# Side-Chain Requirements for a Minibinder to Toxin Doc

The target is toxin Doc from a Candidatus Anoxychlamydiales bacterium.

Target sequence: MKTYFLSYEQILFIHKNQIKNYGGIYSIRDKNLLKSAIAQPKITFKGKYLHPNIFQMAAAYLFHIVNNHPFIDGNKRTGLVAALIFLEINNIVFKESNEKVEKNVLKIAQGKMDKNEIAIWLKSRSK

Starting binder: MDIFIVLLKRLLGVDVEEIIKNDEKAREKFDNFLRFLKEEIEKFDDDDDEEDDEKFVDKMFDKMDEFVEELK

Co-folded model of the target and the binder:
Amino acid sequence: MKTYFLSYEQILFIHKNQIKNYGGIYSIRDKNLLKSAIAQPKITFKGKYLHPNIFQMAAAYLFHIVNNHPFIDGNKRTGLVAALIFLEINNIVFKESNEKVEKNVLKIAQGKMDKNEIAIWLKSRSK
Amino acid sequence: MDIFIVLLKRLLGVDVEEIIKNDEKAREKFDNFLRFLKEEIEKFDDDDDEEDDEKFVDKMFDKMDEFVEELK
Repeated sequence: MKTYFLSYEQILFIHKNQIKNYGGIYSIRDKNLLKSAIAQPKITFKGKYLHPNIFQMAAAYLFHIVNNHPFIDGNKRTGLVAALIFLEINNIVFKESNEKVEKNVLKIAQGKMDKNEIAIWLKSRSK
Repeated sequence: MDIFIVLLKRLLGVDVEEIIKNDEKAREKFDNFLRFLKEEIEKFDDDDDEEDDEKFVDKMFDKMDEFVEELK
């Protein structure tokens, strides 16, 4: 089964949309940190993905965009939406209450939730 | 082109797949729009500075908005 990854341009689309709809400064803070974050889900070692399932890949988008802080504003929103769109283009629908999503994204930004914990959470709320 | 269908639906609230299902003129407009996007993305040089990347995205968003208006 082929995995569809988000491109650099598609992440920029997501960011622009989040700034347009929810406010903040529309600016890339560090392009290299952005490229590093979006490369993580598809990193391979000896021909195998370091994130061996779809939920760990989605968790990598969310975790690394949030924590690399590549944008001036909208890092949490962009990281979340990137992970959810990544799941959807791979035919997985994530459903969670807004309250729980906000709580968990804050934990991720605070370093209180690692990629494995994120992947377990995403899987538990996906079909 | 599942990625752009998902992007239009989730970012702009436009279910383009449903709209073009029974409307050949809307399908033609979507095909032309996709062709434009693909051509612009192929010209995009991600080695440009951040400000040029931001301008590229603004241009693409303007085109997405124009496409959405054409469907109304």

Every structure and binding outcome here comes from computation, and none has been measured.

## Helices 1 and 3

The first mutant combines R10Y and D48G. Binder R10, in helix 1, lies against target I85 and forms a salt bridge with E88, while loop residue D48 hydrogen-bonds through its backbone to target K31. Predicted binding is improved, and this mutant becomes the template, the best design so far, on which further mutations are made. Y10 touches the same residues and hydrogen-bonds to E88, and G48 keeps the backbone bond, which needs no side chain. Either mutation could be responsible.

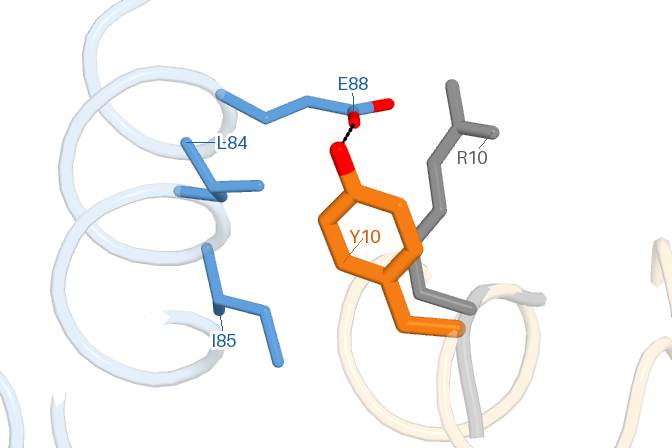
R10Y beside target L84, I85 and E88, with the old side chain gray, the new one orange and target residues blue. Only one of the repeated predictions is pictured each time, with dashes for its possible hydrogen bonds; the discussion ignores those that don't recur across predictions.

I41Y enlarges a helix 3 residue that rests on target E9. The mutant ranks lower. Tyrosine still meets E9, but binder Y10 loses target E88 and binder L11 loses its backbone bond to target N17, suggesting that the extra bulk displaces helix 1.

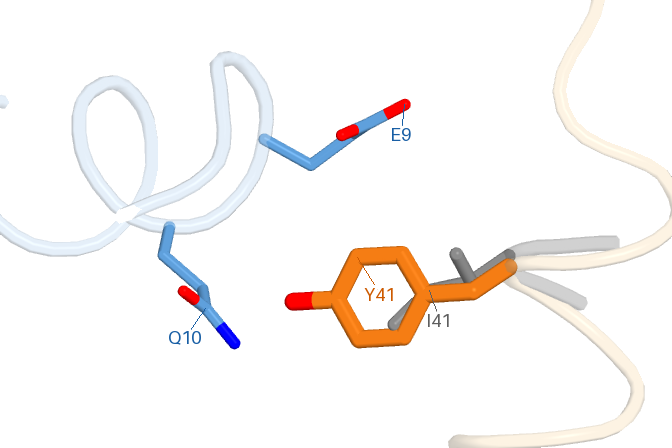
I41Y with target E9 and Q10.

L7D and V57P replace a helix 1 leucine touching target Q10 and I14, and a helix 4 valine touching target L12, F13 and K16. The pair comes out far behind in the prediction, and the binder cannot be placed reliably. Burying a charge and putting proline inside a helix are both plausible causes.

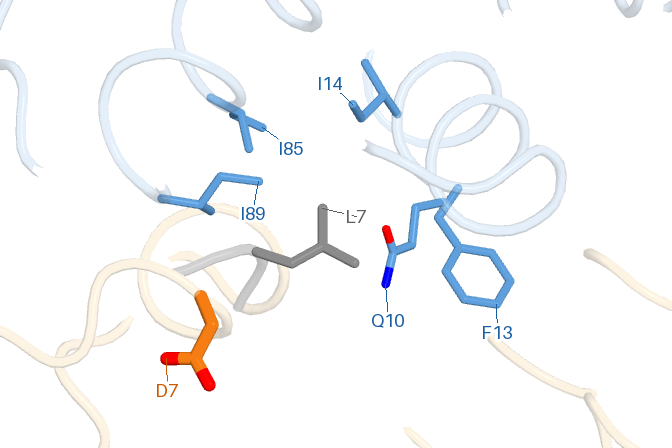
L7D, overlaid on the template's pose, with target Q10, F13, I14, I85 and I89.

## The target surface around F13, K16 and K20

In helix 4, binder F61 covers target F13, K16 and N17. With F61Q, predicted binding is reduced. Glutamine only grazes those residues and K20, so a smaller, polar side chain appears to cover this surface poorly.

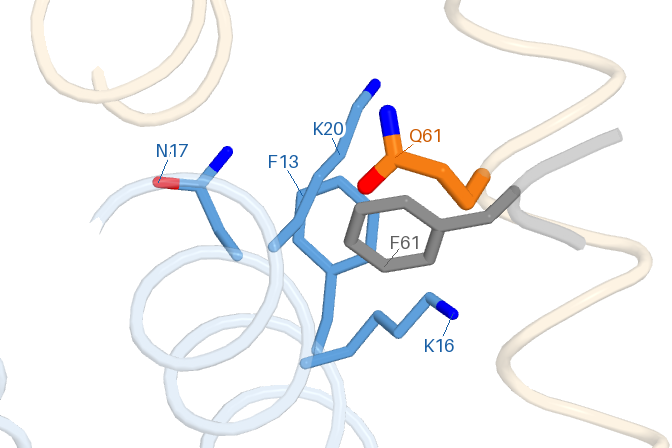
F61Q with target F13, K16, N17 and K20.

F61H offers the same target residues a different ring. It also ranks worse. Histidine keeps those contacts and hydrogen-bonds to the backbone of target F13, but helix 1 loses its hydrogen bonds to target E88 and N17. The new bond probably does not repay the cost of burying a polar ring.

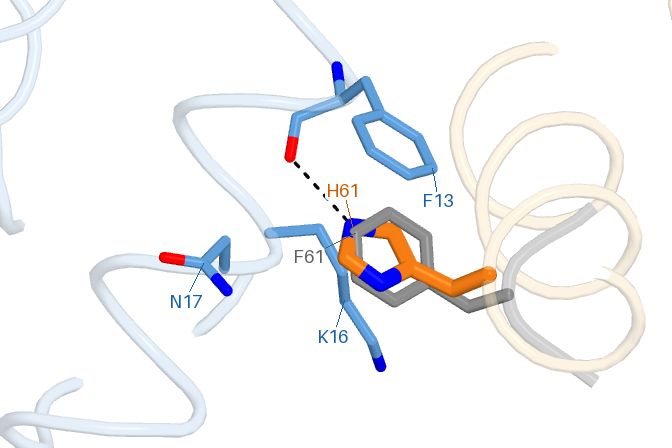
F61H with target F13, K16 and N17.

D65E lengthens the helix 4 acid that pairs with target K20. Predicted binding is essentially unchanged, and the template keeps D65. Glutamate forms the same salt bridge, suggesting that charge matters more here than reach.

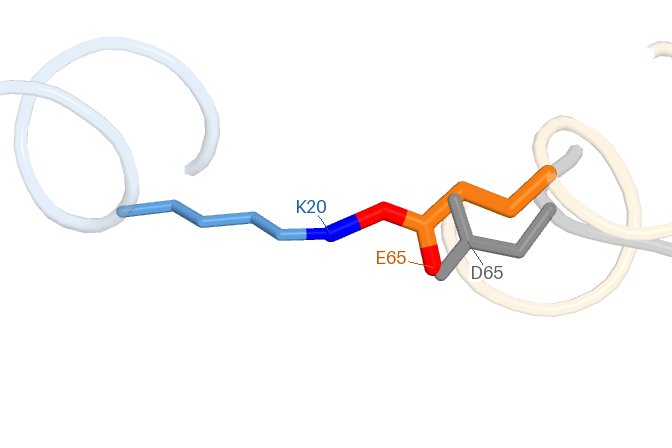
D65E opposite target K20.

L11G and E54D shorten side chains in separate helices. Binder L11 contacts target F13, I14 and N17, while E54 lies along target Y26, S27 and I28 and hydrogen-bonds to that loop. The predicted effect is strongly negative. G11 makes only a backbone bond to target N21, and D54 has no consistent partner. Either loss of packing could explain the drop.

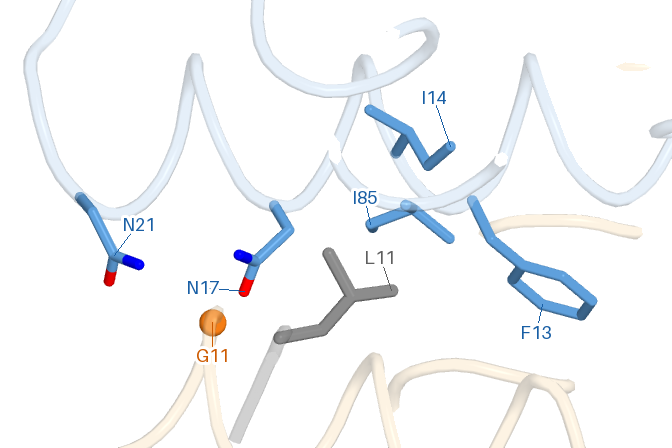
L11G with target F13, I14, N17, N21 and I85.

D58N neutralizes a helix 4 residue that forms a salt bridge with target K16. This mutant ranks higher and becomes the template. Asparagine holds K16 through a hydrogen bond instead. A neutral amide may be cheaper to withdraw from water, although the contacts alone do not explain the gain.

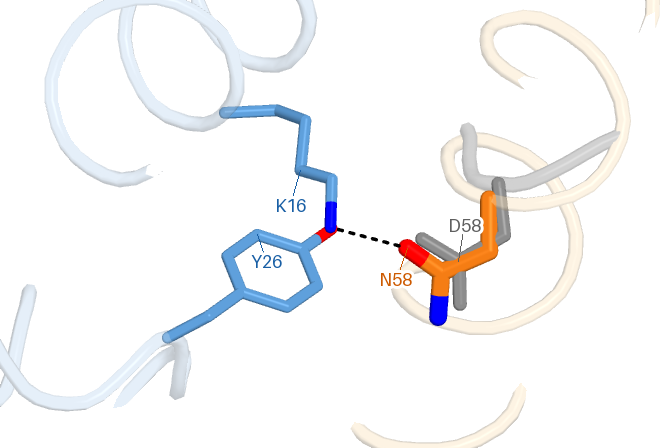
D58N with target K16 and Y26.

L11F places a ring where the binder's leucine touches target F13 and N17 and makes a backbone bond to the latter. The mutant comes out behind in the prediction. Phenylalanine reaches target I14, but the N17 bond disappears and binder L7 loses I14, as though the ring crowds its neighbor.

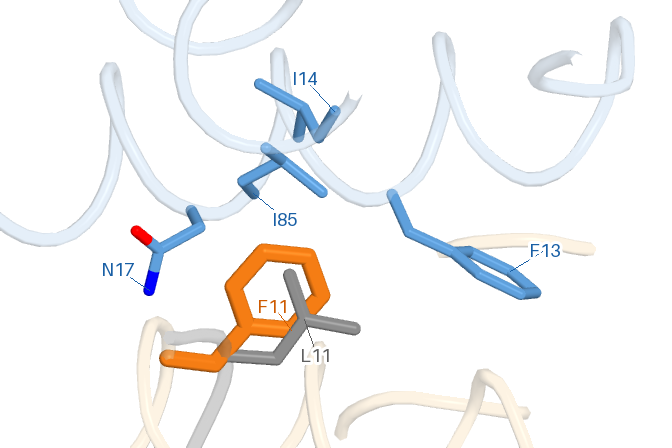
L11F with target F13, I14, N17 and I85.

D65F replaces the binder's salt-bridge partner for target K20 with an aromatic residue. Predicted binding is greatly reduced. The ring lies against K20 but cannot complement its charge, which, given that glutamate is tolerated, points to a need for an acid.

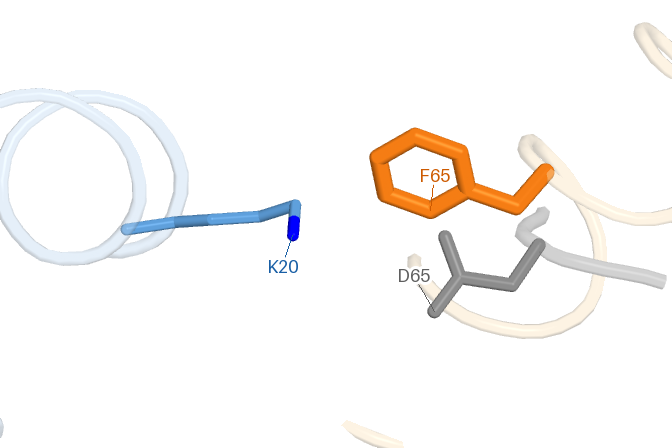
D65F opposite target K20.

## The flanks and center of the interface

V6A trims a helix 1 residue that sits against target E88 and I89. The mutant ranks far lower. Alanine only brushes I89, and binder Y10 loses its hold on target E88. Valine's branched side chain probably helps seat this stretch of helix.

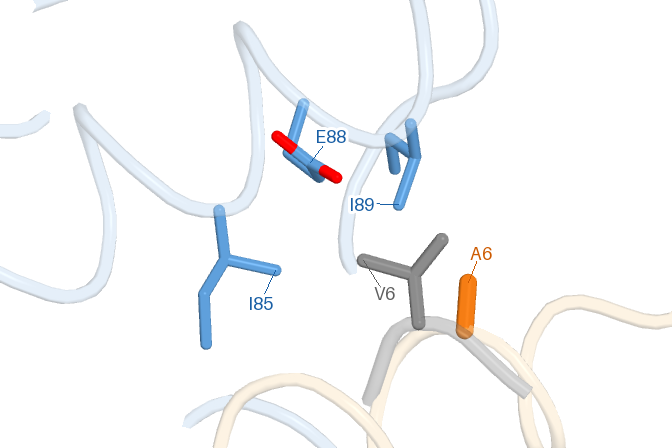
V6A with target I85, E88 and I89.

E54W alters the binder glutamate that follows target Y26, S27 and I28 and hydrogen-bonds to the I28 backbone. The predicted effect is negative. Tryptophan spreads over target L12, H15, Y26 and I28, but that bond is gone, and binder L7 leaves target Q10 and I14. The broader local packing seems to come at the expense of fit elsewhere.

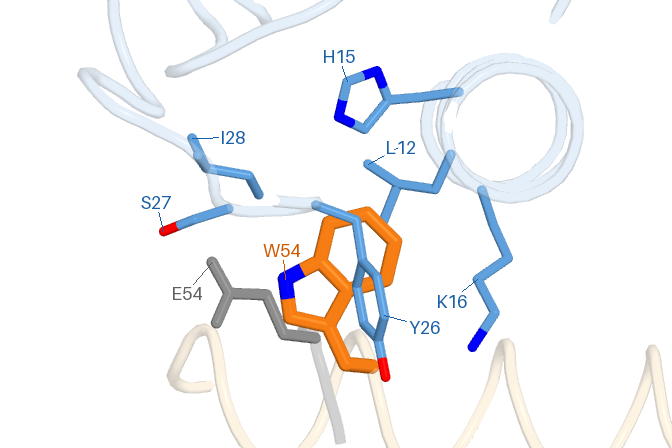
E54W with target L12, H15, K16, Y26, S27 and I28.

F61H is next made on the template carrying N58, where phenylalanine still covers target F13, K16 and N17. It ranks far worse. Histidine touches the same residues, now without a hydrogen bond to F13, consistent with a penalty for uncompensated polarity.

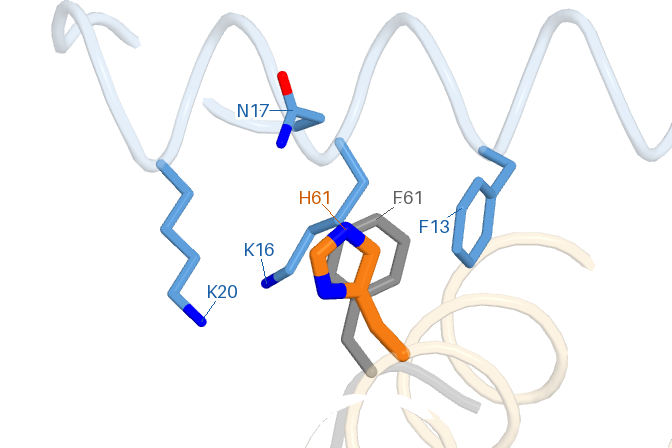
F61H with target F13, K16, N17 and K20.

E50V and D53Y remove acids early in helix 4. Binder E50 touches target I28 and K31, bonds to the K31 backbone and lies near the like-charged D30. Binder D53 touches target L12, hydrogen-bonds to Y8 and forms a salt bridge with K31. Predicted binding is sharply reduced. V50 retains only I28, while Y53 contacts Y8, L12, I28 and K31 without the polar bonds. Losing those bonds likely outweighs any relief from repulsion, though neither mutation is isolated.

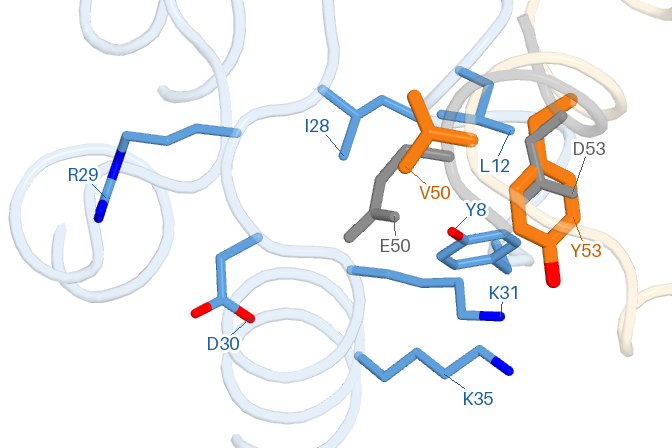
D53Y and E50V with target Y8, L12, I28, D30 and K31.

## Helix 1 and the binder loop

F4Y adds a hydroxyl to a helix 1 ring that has no persistent target contact. The mutant comes out ahead in the prediction and is adopted as the template. Binder Y4 now rests on target Q10 and hydrogen-bonds to it, so the hydroxyl plausibly anchors a previously idle ring.

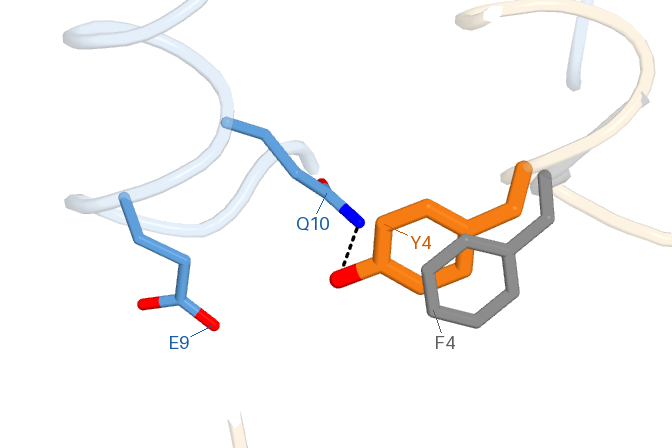
F4Y with target E9 and Q10.

On this template, L11F again replaces the leucine that meets target F13 and N17. It ranks worse. As before, the ring gains target I14 and the backbone bond to N17 is lost, supporting the inference that leucine's size suits that bond.

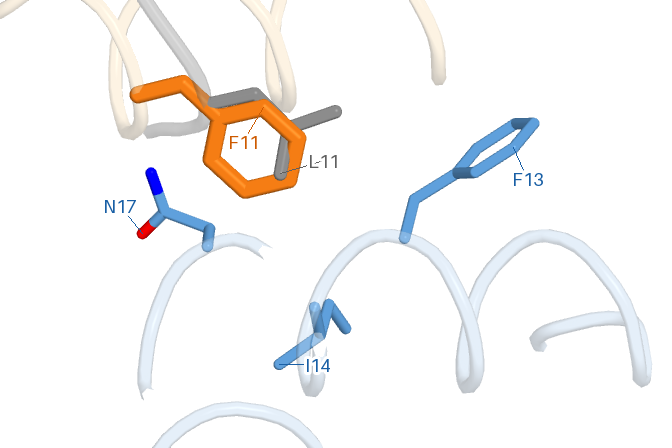
L11F with target F13, I14 and N17.

I3P and D46P introduce prolines at the start of helix 1 and in the loop. Binder I3 touches the target's Y4 and I89, while D46 touches target Y8, makes a backbone bond to K31 and pairs with K35. The predicted effect is positive, and both mutations enter the template. P3 keeps the same partners, P46 makes backbone bonds to K31 and K35, and binder D47 takes over the salt bridge. Proline often suits helix starts and loops, so either substitution may stiffen a useful conformation.

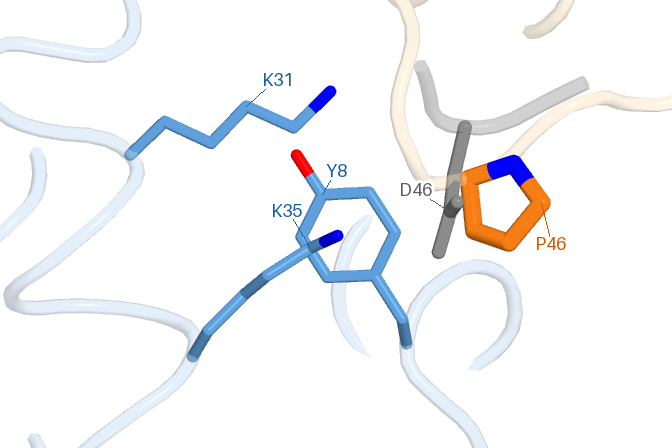
D46P with target Y8, K31 and K35.

## The packing around target F13

F61M substitutes a flexible, nonpolar chain for the binder ring over target F13, K16 and N17. The mutant ranks about the same, so F61 stays. Methionine preserves these contacts, suggesting that the site calls for hydrophobic bulk more than aromaticity.

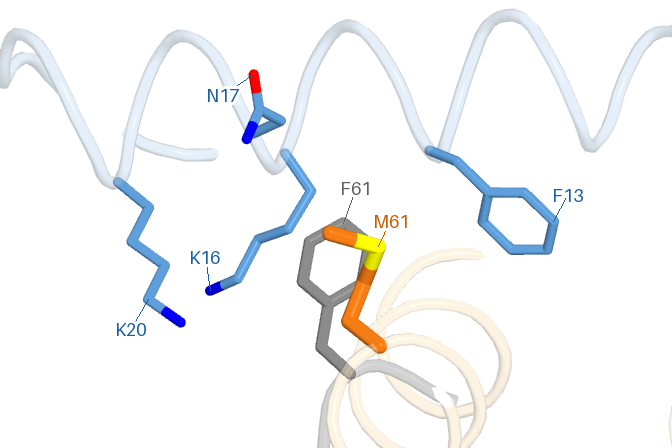
F61M with target F13, K16, N17 and K20.

## The interface as a whole

The best design carries I3P, F4Y, R10Y, D46P, D48G and D58N. It ranks far higher than the starting binder, and its interface is predicted with confidence.

Final binder: MDPYIVLLKYLLGVDVEEIIKNDEKAREKFDNFLRFLKEEIEKFDPDGDEEDDEKFVNKMFDKMDEFVEELK

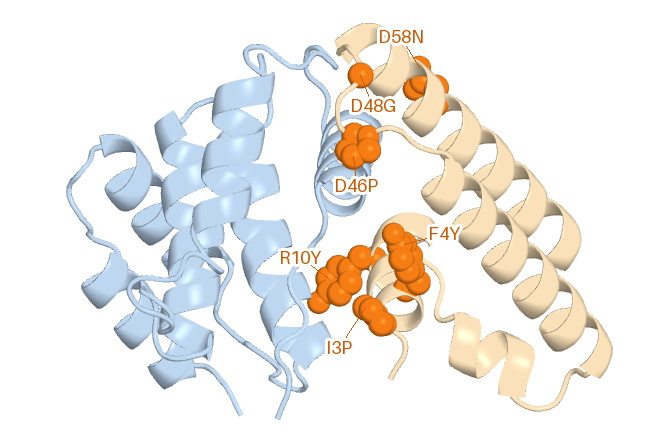
The final complex, with the target pale blue, the binder pale orange and side chains that differ from the start as orange spheres.

The predictions favor a nonpolar binder surface over target F13 and the neighboring I14, I85 and I89. Valine suits binder position 6, leucine suits 11, and phenylalanine or methionine suits 61. Binder L7 and V57 also belong to this surface, though they are tested only together.

Around it, the predictions favor matched polar partners: tyrosine at binder position 4 for target Q10, asparagine at 58 for target K16, and an acid at 65 for target K20. Glutamate is preferred to tryptophan at 54, beside target Y26. Paired mutations lend less direct support to binder Y10 near target E88, acids at 50 and 53 near target K31, and binder P3, P46 and G48.

The changes to avoid, by these predictions, are shrinking the nonpolar anchors, making position 61 polar, removing the charge at 65, and placing large rings at 11, 41 or 54. A charge at 7 and a proline within helix 4 are also suspect.